Changing a minibinder against a carrier domain-containing protein

The target is a carrier domain-containing protein from Alphaproteobacteria.

Target sequence: MASDKGEAEITAWCVAHLAKGLRRPAEKIDPQAKFTRLGVDSAMAVYLVAELEEWLGRELAPELAFEYPTIATLARHLAGEPD

Starting binder: SLSEEKRRLLEEARKDFREYAKKIEKAKENGEEPDDEEEEKILSKLSKEQRKVQSKFFKFIEYTFSQNSSLRKIKRLLRFAEKFLEYLIKLLIQ

Computed backbone of the complex, before any changes:
């Protein structure tokens, strides 16, 4: 079943998730910054995709964490926008 | 022969992971912490390049375990971890 979450909702969810994992206020999580600049290592980024898989209810490939290295680009991809 | 060796490496990694995953599930089921020695045994069998890739994988496992206490969630995340391991191994053997 395709997800009914939009780009803005996925962005907000990812911000909240990484804020919790980094122990930072959500306001300090820039969705346009690369994960590496945010202090998100590969383990955290892959974990974000794993949790997105459960939340969205659809199968996701782990390599999405590397192909879309910012919250913004990942959220846009997952929302199903045309390329 | 290189193609066959790479395929064998992937199959061995899958087998090692499934044995490791069973031990992780048993430890969680029994309220125990996973044994770091099992990770070190698996890593010691690998070449330097393989160890670098596997280190990323085990960091993901370690982070996952630190973030979750539920056996159900650990089981789901271990299935995702197998996909991540396959991706990492394919990068090595392409």
């Amino acid at each position: 079943m395709a997800s009914d979450k939009g780009e803005a909702e996925i962005t907000a969810w990812c911000v909240a998730h990484l804020a919790k994992g980094l122990r930072r206020p959500a306001e300090k999580i820039d969705p346009q910054a690369k994960f590496t600049r945010l202090g998100v290592d590969s383990a955290m980024a892959v974990y974000l995709v794993a949790e997105l898989e459960e939340w969205l209810g659809r199968e996701l490939a782990p390599e999405l964490a590397f192909e879309y290295p910012t919250i913004a680009t990942l959220a846009r991809h997952l929302a199903g926008e045309p390329d | 022969s290189l193609s066959e060796e790479k395929r064998r490496l992937l199959e061995e990694a899958r087998k090692d992971f499934r044995e490791y995953a069973k031990k992780i599930e048993k430890a969680k089921e029994n309220g125990e912490e996973p044994d770091d020695e099992e990770e070190e045994k698996i890593l010691s069998k690998l070449s330097k390049e393989q160890r670098k890739v596997q280190s990323k994988f085990f960091k993901f496992i370690e982070y996952t375990f630190s973030q979750n206490s539920s056996l159900r969630k650990i089981k789901r995340l271990l299935r995702f971890a197998e996909k991540f391991l396959e991706y990492l191994i394919k990068l090595l053997i392409q």

All structures and binding outcomes here are computed predictions, and none has been checked by experiment.

Step 1. In the binder, Gln67 on helix 3 rests against target Tyr47, and Phe84 on helix 4 lies against target Val46, Pro62 and Phe66. What happens with Q67V and F84Y?

Prediction: Predicted affinity increases, and this becomes the working design. Both new residues keep the same partners. Valine may offer the Tyr47 ring a better nonpolar surface, while tyrosine preserves the aromatic packing at 84, but either change could account for the gain.

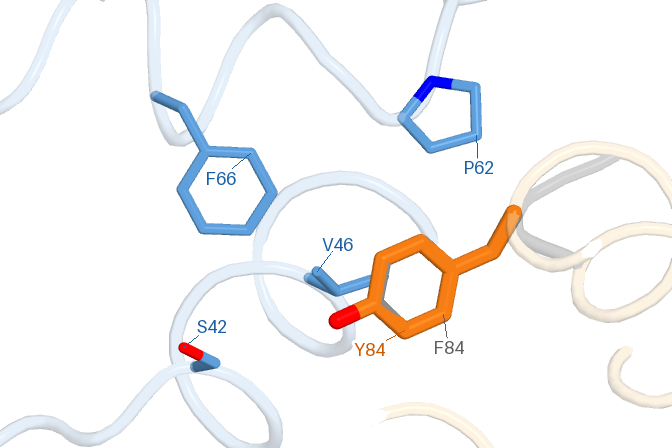
F84Y beside target Val46, Pro62 and Phe66, with the old side chain gray, the new one orange and target residues blue. Dashes in these pictures mark polar contacts in a single prediction; the description keeps to bonds found in a majority of the models.

Step 2. On binder helix 4, Lys73 forms salt bridges with target Glu51 and Glu54, and Tyr84 covers target Val46, Pro62 and Phe66. How does the working design respond to K73R and Y84S?

Prediction: Predicted affinity is much lower, and the binder cannot be placed reliably. Arginine retains the positive charge, so the likelier cause is serine, which is too small and polar to cover that hydrophobic patch.

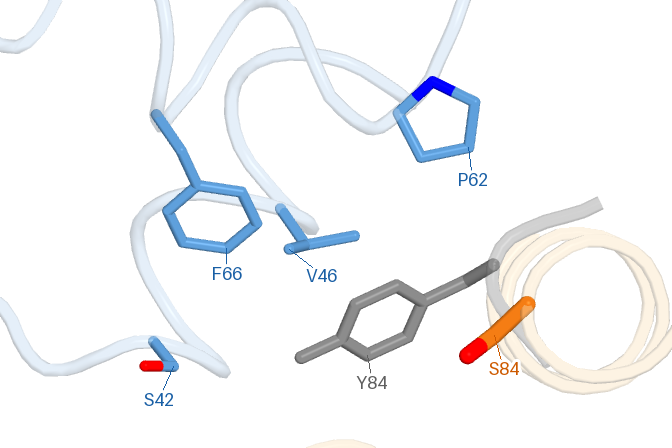
Y84S near target Val46, Pro62 and Phe66, with the designs superimposed.

Step 3. Binder Phe60, on helix 3, touches target Ala43, Val46 and Tyr47. Leu77, on helix 4, also meets Tyr47. What follows from F60I and L77K?

Prediction: Predicted affinity decreases sharply. Ile60 reaches only Tyr47, and Lys77 trades that ring for salt bridges to target Glu51 and Glu54. Binder Val67 and Asn68 lose Tyr47 too, and Tyr63 loses target Met44. The new charge pairs apparently cannot make up for the lost packing.

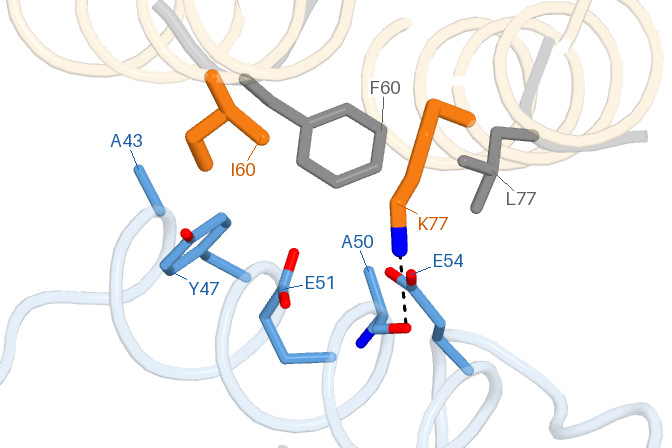
F60I and L77K among target Ala43, Tyr47, Glu51 and Glu54, with the designs superimposed.

Step 4. Binder Leu77 leans on target Tyr47. Further along helix 4, Lys83 pairs with target Glu53 and Glu59, hydrogen-bonds to the backbone of target Leu60 and touches Pro62. What do L77M and K83V do?

Prediction: The pair lowers predicted affinity. Met77 keeps Tyr47 and adds target Ala50, but Val83 touches only target Pro62 and Glu63. Binder Arg76 and Arg79 take up Glu53, while other contacts rearrange. Losing the lysine's salt bridges and backbone bond is a plausible cause.

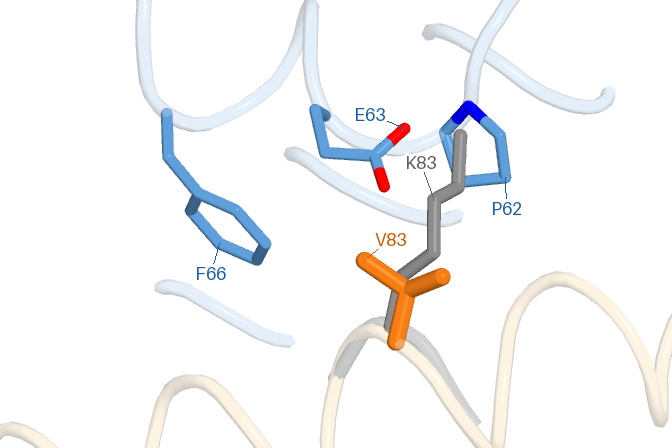
K83V near target Pro62, Glu63 and Phe66, with the designs superimposed.

Step 5. Binder Lys73 still pairs with target Glu51 and Glu54, and Tyr84 sits on target Val46, Pro62 and Phe66. What is the effect of K73Q with Y84R?

Prediction: A large decrease in predicted affinity follows, with no dependable bound structure. Glutamine cannot form salt bridges, and arginine brings a charge to a nonpolar patch. Either could contribute.

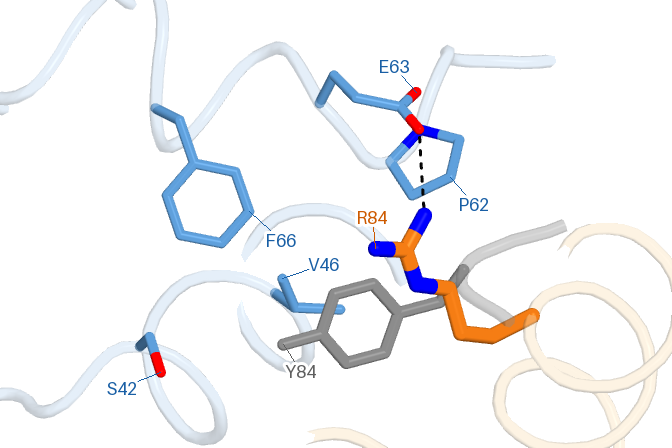
Y84R with target Val46, Pro62, Glu63 and Phe66.

Step 6. Binder Phe60 contacts target Ala43, Val46 and Tyr47. Phe80, on helix 4, nestles among target Val46, Val49, Ala50, Glu53 and Pro62. How do F60I and F80Y fare?

Prediction: Predicted affinity is far lower, and the binder's position is uncertain. A hydroxyl may fit poorly in the largely nonpolar hollow around position 80. However, F60I also featured in the loss at step 3, so the tyrosine's share is unknown.

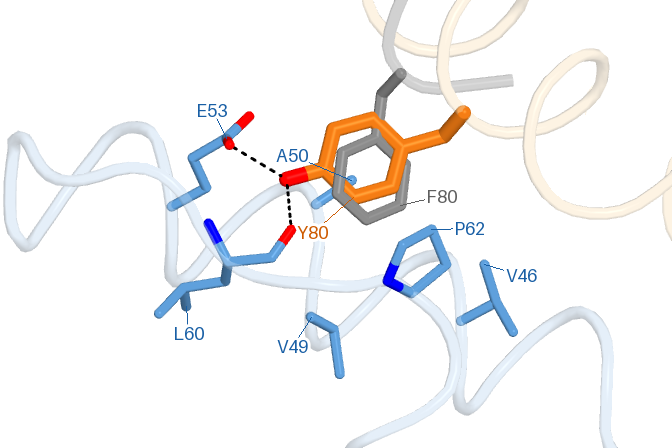
F80Y among target Val46, Val49, Ala50, Glu53, Leu60 and Pro62.

Step 7. Binder Phe60 lies across target Ala43, Val46 and Tyr47, while Tyr87, late in helix 4, touches target Glu63 and Phe66. What comes of F60L and Y87F?

Prediction: Predicted affinity decreases. Both replacements keep the same neighbors, so the contacts do not explain the result. Leucine may cover the surface less fully than a ring, or the hydroxyl at 87 may suit the polar edge near Glu63.

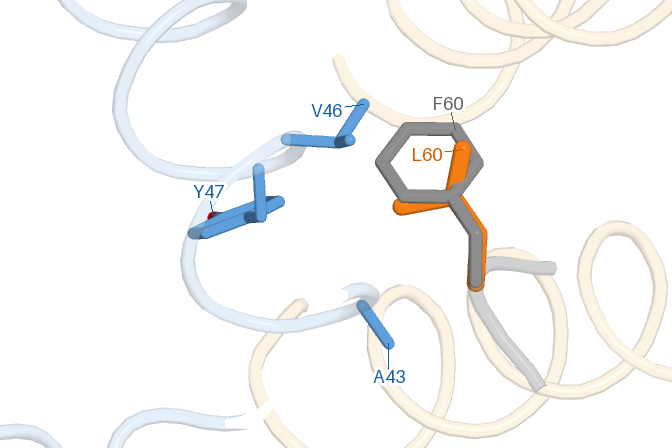
F60L against target Ala43, Val46 and Tyr47.

Step 8. On binder helix 3, Tyr63 meets target Ala43, Met44 and Tyr47. Phe80 occupies the target hollow between Val46, Val49, Ala50, Glu53 and Pro62. What happens with Y63W and F80W?

Prediction: There is a steep decrease in predicted affinity. Trp80 extends to target Leu60 and Ala61 and hydrogen-bonds to Glu53, but Trp63 only grazes Tyr47, and binder Lys83 loses its salt bridge to target Glu59. The larger rings seem to disturb the surrounding fit, despite the added contacts at 80.

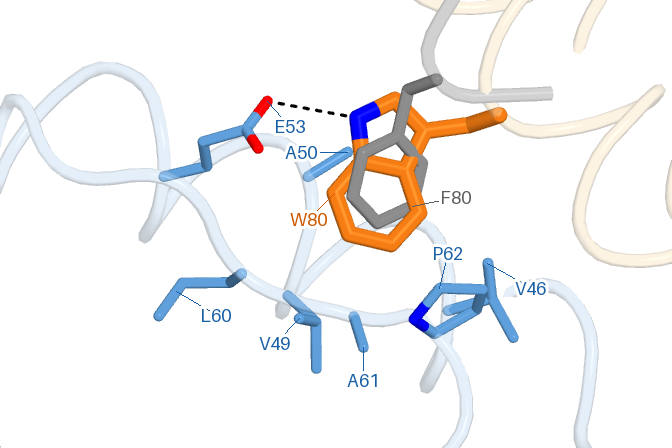
F80W among target Val46, Ala50, Glu53, Leu60, Ala61 and Pro62.

Step 9. Binder Lys73 faces the charges of target Glu51 and Glu54, and Tyr84 rests on target Val46, Pro62 and Phe66. Where do K73V and Y84E lead?

Prediction: Predicted affinity is much lower, and the binder shifts on the target. Val73 touches target Tyr47, Ala50 and Glu51 without salt bridges, while Glu84 finds no lasting partner. Helix 3 gains some contacts and loses others. A carboxylate probably suits neither the nonpolar patch nor its acidic surroundings.

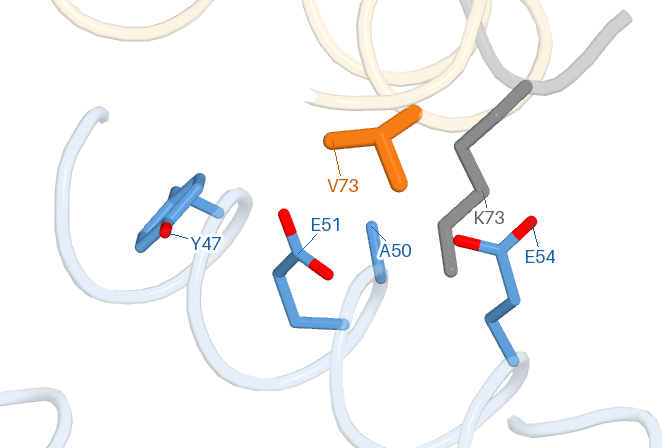
K73V near target Tyr47, Ala50, Glu51 and Glu54, with the designs superimposed.

Step 10. Binder Phe80 and Tyr84 both touch target Val46 and Pro62, with Phe80 extending to Val49, Ala50 and Glu53, and Tyr84 to Phe66. What results from F80T and Y84D?

Prediction: Predicted affinity decreases greatly, and no convincing complex emerges. Short, polar side chains replace neighboring rings, which likely leaves the hydrophobic center of the site uncovered.

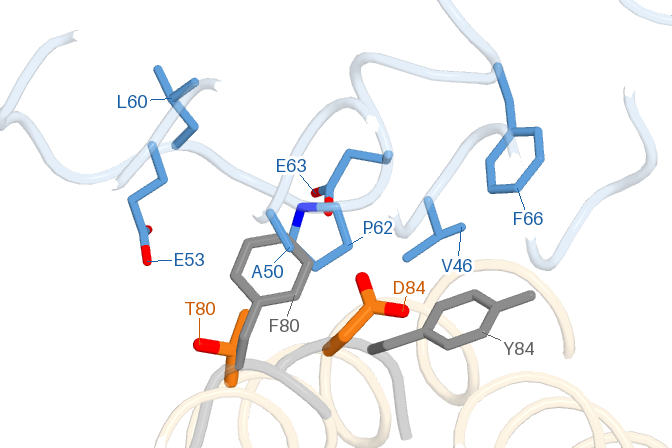
F80T and Y84D near target Val46, Ala50, Pro62 and Phe66, with the designs superimposed.

Step 11. Binder Phe60 touches target Ala43, Val46 and Tyr47, whereas Glu86 on helix 4 has no persistent contact with the target. How do F60Y and E86I affect the design?

Prediction: Predicted affinity is about the same, so the working design stays. Tyr60 keeps the phenylalanine's partners, and Ile86 remains out of contact. Alongside the losses involving isoleucine and leucine, this suggests that position 60 prefers an aromatic ring and has room for a hydroxyl.

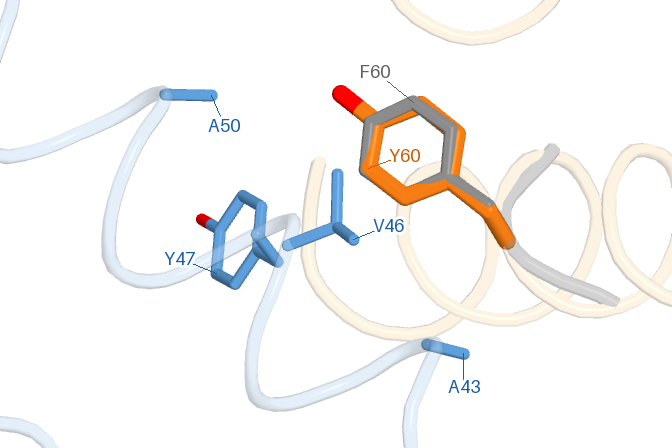
F60Y beside target Ala43, Val46, Tyr47 and Ala50.

Step 12. Binder Leu77 contacts target Tyr47, and Tyr84 contacts target Val46, Pro62 and Phe66. What about L77I together with Y84F, which restores the starting residue?

Prediction: Predicted affinity is lower, though both positions keep their partners and the contacts offer no explanation. The result fits a benefit from the hydroxyl introduced in step 1. It could equally reflect isoleucine, whose branch near the backbone suits a helix less well than leucine's shape does.

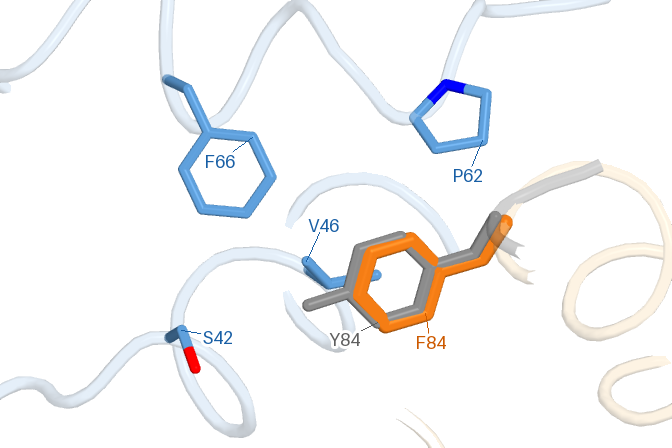
Y84F with target Ser42, Val46, Pro62 and Phe66.

Step 13. Binder Phe80 sits among target Val46, Val49, Ala50, Glu53 and Pro62, and Tyr87 lies along target Glu63 and Phe66. What do F80M and Y87R bring?

Prediction: They bring a large decrease in predicted affinity, and the binding arrangement is unresolved. Flexible chains may be poor substitutes for these flat rings, even though methionine is hydrophobic and arginine could in principle pair with Glu63.

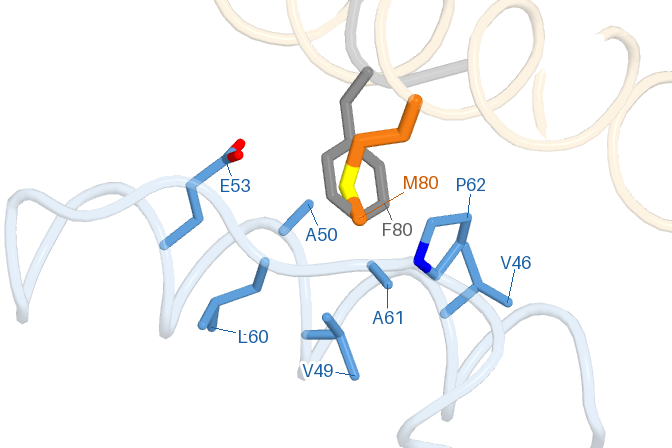
F80M among target Val46, Val49, Ala50, Glu53 and Pro62.

Step 14. Binder Asn68, in the loop between helices 3 and 4, hydrogen-bonds to target Tyr47. Lys83 engages target Glu53, Glu59, Pro62 and the Leu60 backbone. How does the design fare with N68F and K83F?

Prediction: Predicted affinity is far lower, and the binder sits differently. Phe68 makes no stable contact, while Phe83 lies against target Val46, Pro62, Glu63 and Phe66. Binder Arg79 picks up Glu53, but Tyr63 and Val67 lose packing. The original polar bonds may help hold the helices in register.

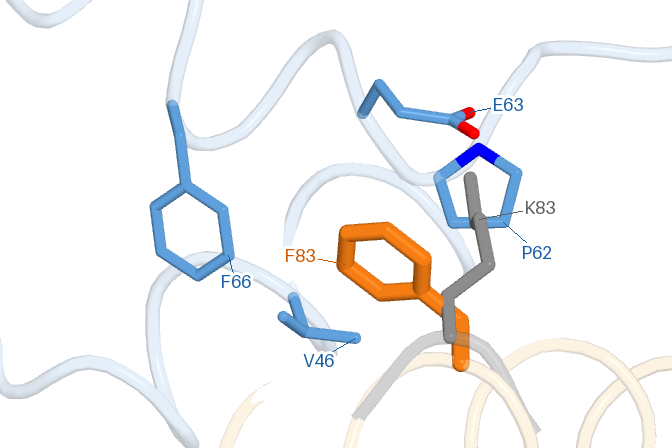
K83F near target Val46, Pro62, Glu63 and Phe66, with the designs superimposed.

Step 15. Neither binder Glu19, on helix 1, nor Phe57, on helix 3, is in steady contact with the target. What happens with E19A and F57A?

Prediction: Predicted affinity increases, and both changes enter the working design. Neither alanine has a steady target partner, so the contacts do not account for the gain. Alanine favors helices and might improve the binder's own fold, but the roles of the two changes cannot be separated.

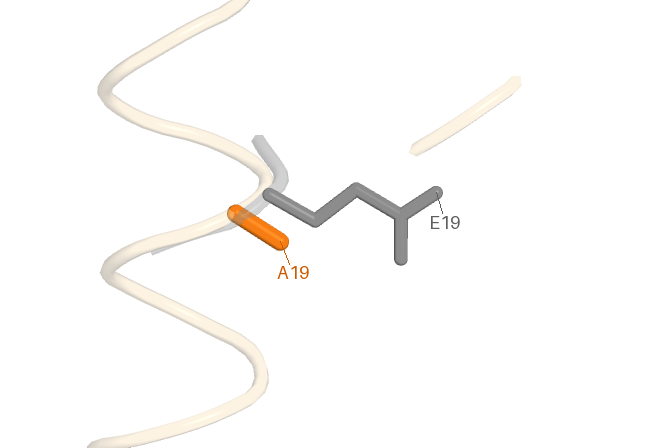
E19A, with no target residue close enough to be drawn.

Step 16. Binder Leu77 rests on target Tyr47, and Phe80 fills the target hollow lined by Val46, Val49, Ala50, Glu53 and Pro62. What follows from L77I and F80L?

Prediction: Predicted affinity decreases steeply, leaving no trustworthy placement. L77I accompanied a milder loss in step 12, which casts suspicion on Leu80. Hydrophobicity alone seems insufficient there without phenylalanine's shape.

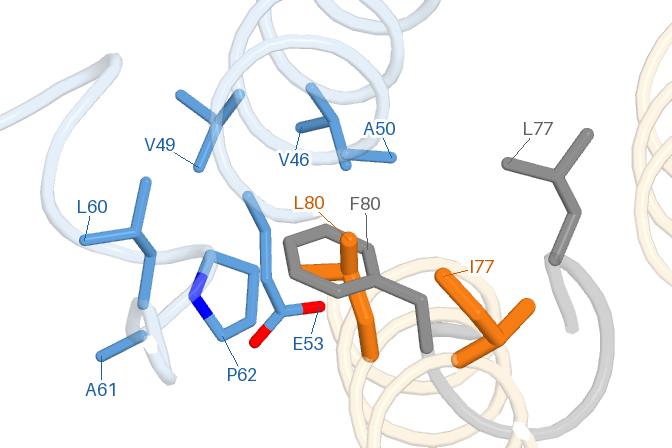
F80L and L77I near target Val46, Val49, Ala50, Glu53 and Pro62.

Step 17. Binder Phe80 contacts target Val46, Val49, Ala50, Glu53 and Pro62, and Tyr87 contacts target Glu63 and Phe66. What is the effect of F80A and Y87W?

Prediction: Predicted affinity is again much lower, with no clear binding mode. Alanine would leave the hollow mostly empty, and a larger ring two helical turns away is unlikely to compensate.

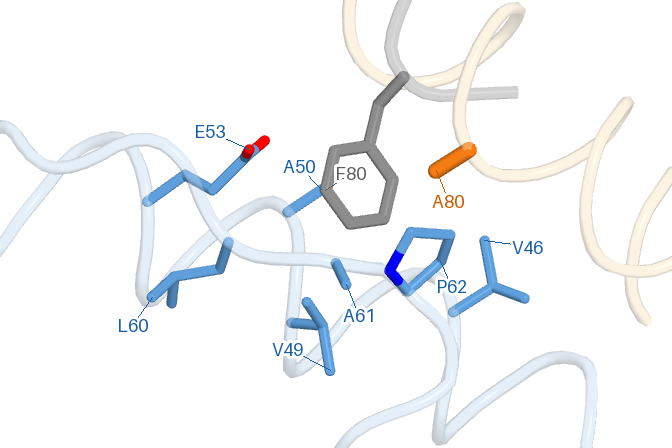
F80A with target Val46, Val49, Ala50, Glu53 and Pro62.

Step 18. Binder Leu77 touches target Tyr47, while Lys83 bonds to target Glu53, Glu59 and the Leu60 backbone and lies against Pro62. What do L77F and K83R do?

Prediction: Predicted affinity is essentially unchanged, and the pair is not kept. Arg83 preserves the salt bridges and backbone bond, as valine and phenylalanine could not. Phe77 adds target Ala50 and Glu51, but binder Phe60 and Tyr63 lose target Ala43, so gains and losses may cancel.

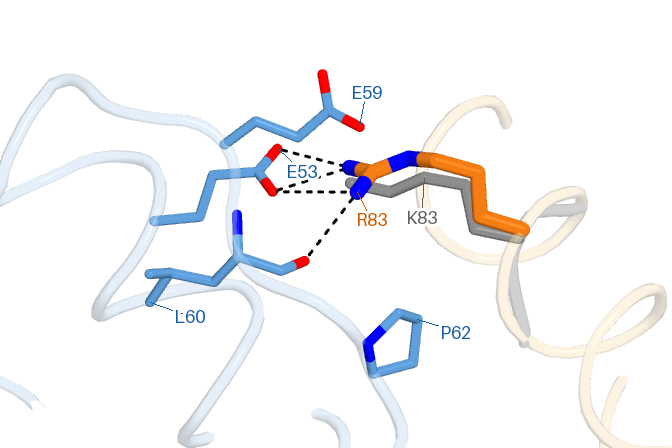
K83R with target Glu53, Glu59, Leu60 and Pro62.

The best design is the one from step 15, carrying E19A, F57A, Q67V and F84Y. Its interface is modelled with confidence, and its predicted affinity is far higher than that of the starting binder.

Final sequence: SLSEEKRRLLEEARKDFRAYAKKIEKAKENGEEPDDEEEEKILSKLSKEQRKVQSKAFKFIEYTFSVNSSLRKIKRLLRFAEKYLEYLIKLLIQ

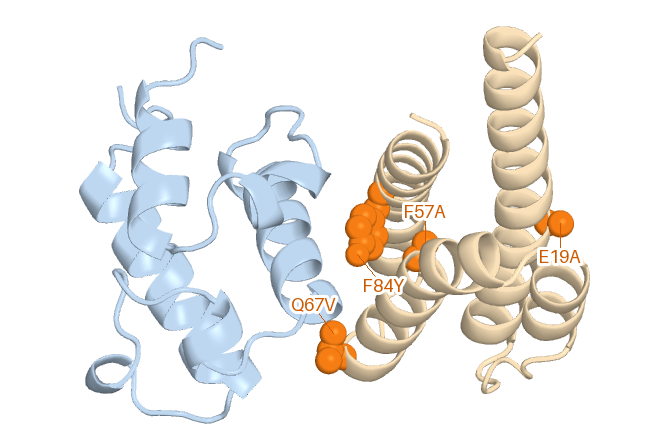
The whole final complex, with the target pale blue, the binder pale orange and side chains that differ from the start as orange spheres.

For this target, the predictions favor aromatic side chains on binder helices 3 and 4, bordered by positive charges. Because changes came in pairs, each positional preference is an inference. Phe80 appears central, filling the hollow by target Val46, Val49, Ala50 and Pro62: every variant replacing it has much lower predicted affinity. Tyrosine is favored at 84 and 87, covering the target from Val46 and Pro62 to Glu63 and Phe66. Around target Tyr47, the favored binder residues are phenylalanine or tyrosine at 60, Tyr63, Val67, a hydrogen-bonding Asn68, and leucine or perhaps phenylalanine at 77.

At the acidic rim, the predictions favor lysine or arginine at binder position 83, reaching target Glu53, Glu59 and the Leu60 backbone. Binder Arg72 and Lys73 pair with target Glu54 and Glu51 in the best design, though position 73 is only ever changed along with 84, leaving its importance open. Away from the interface, alanines at 19 and 57 are favored together. The predictions argue against small or charged residues at 84, aliphatic residues at 60, any replacement tried at 80, and trading the polar bonds at 68 and 83 for hydrophobic bulk.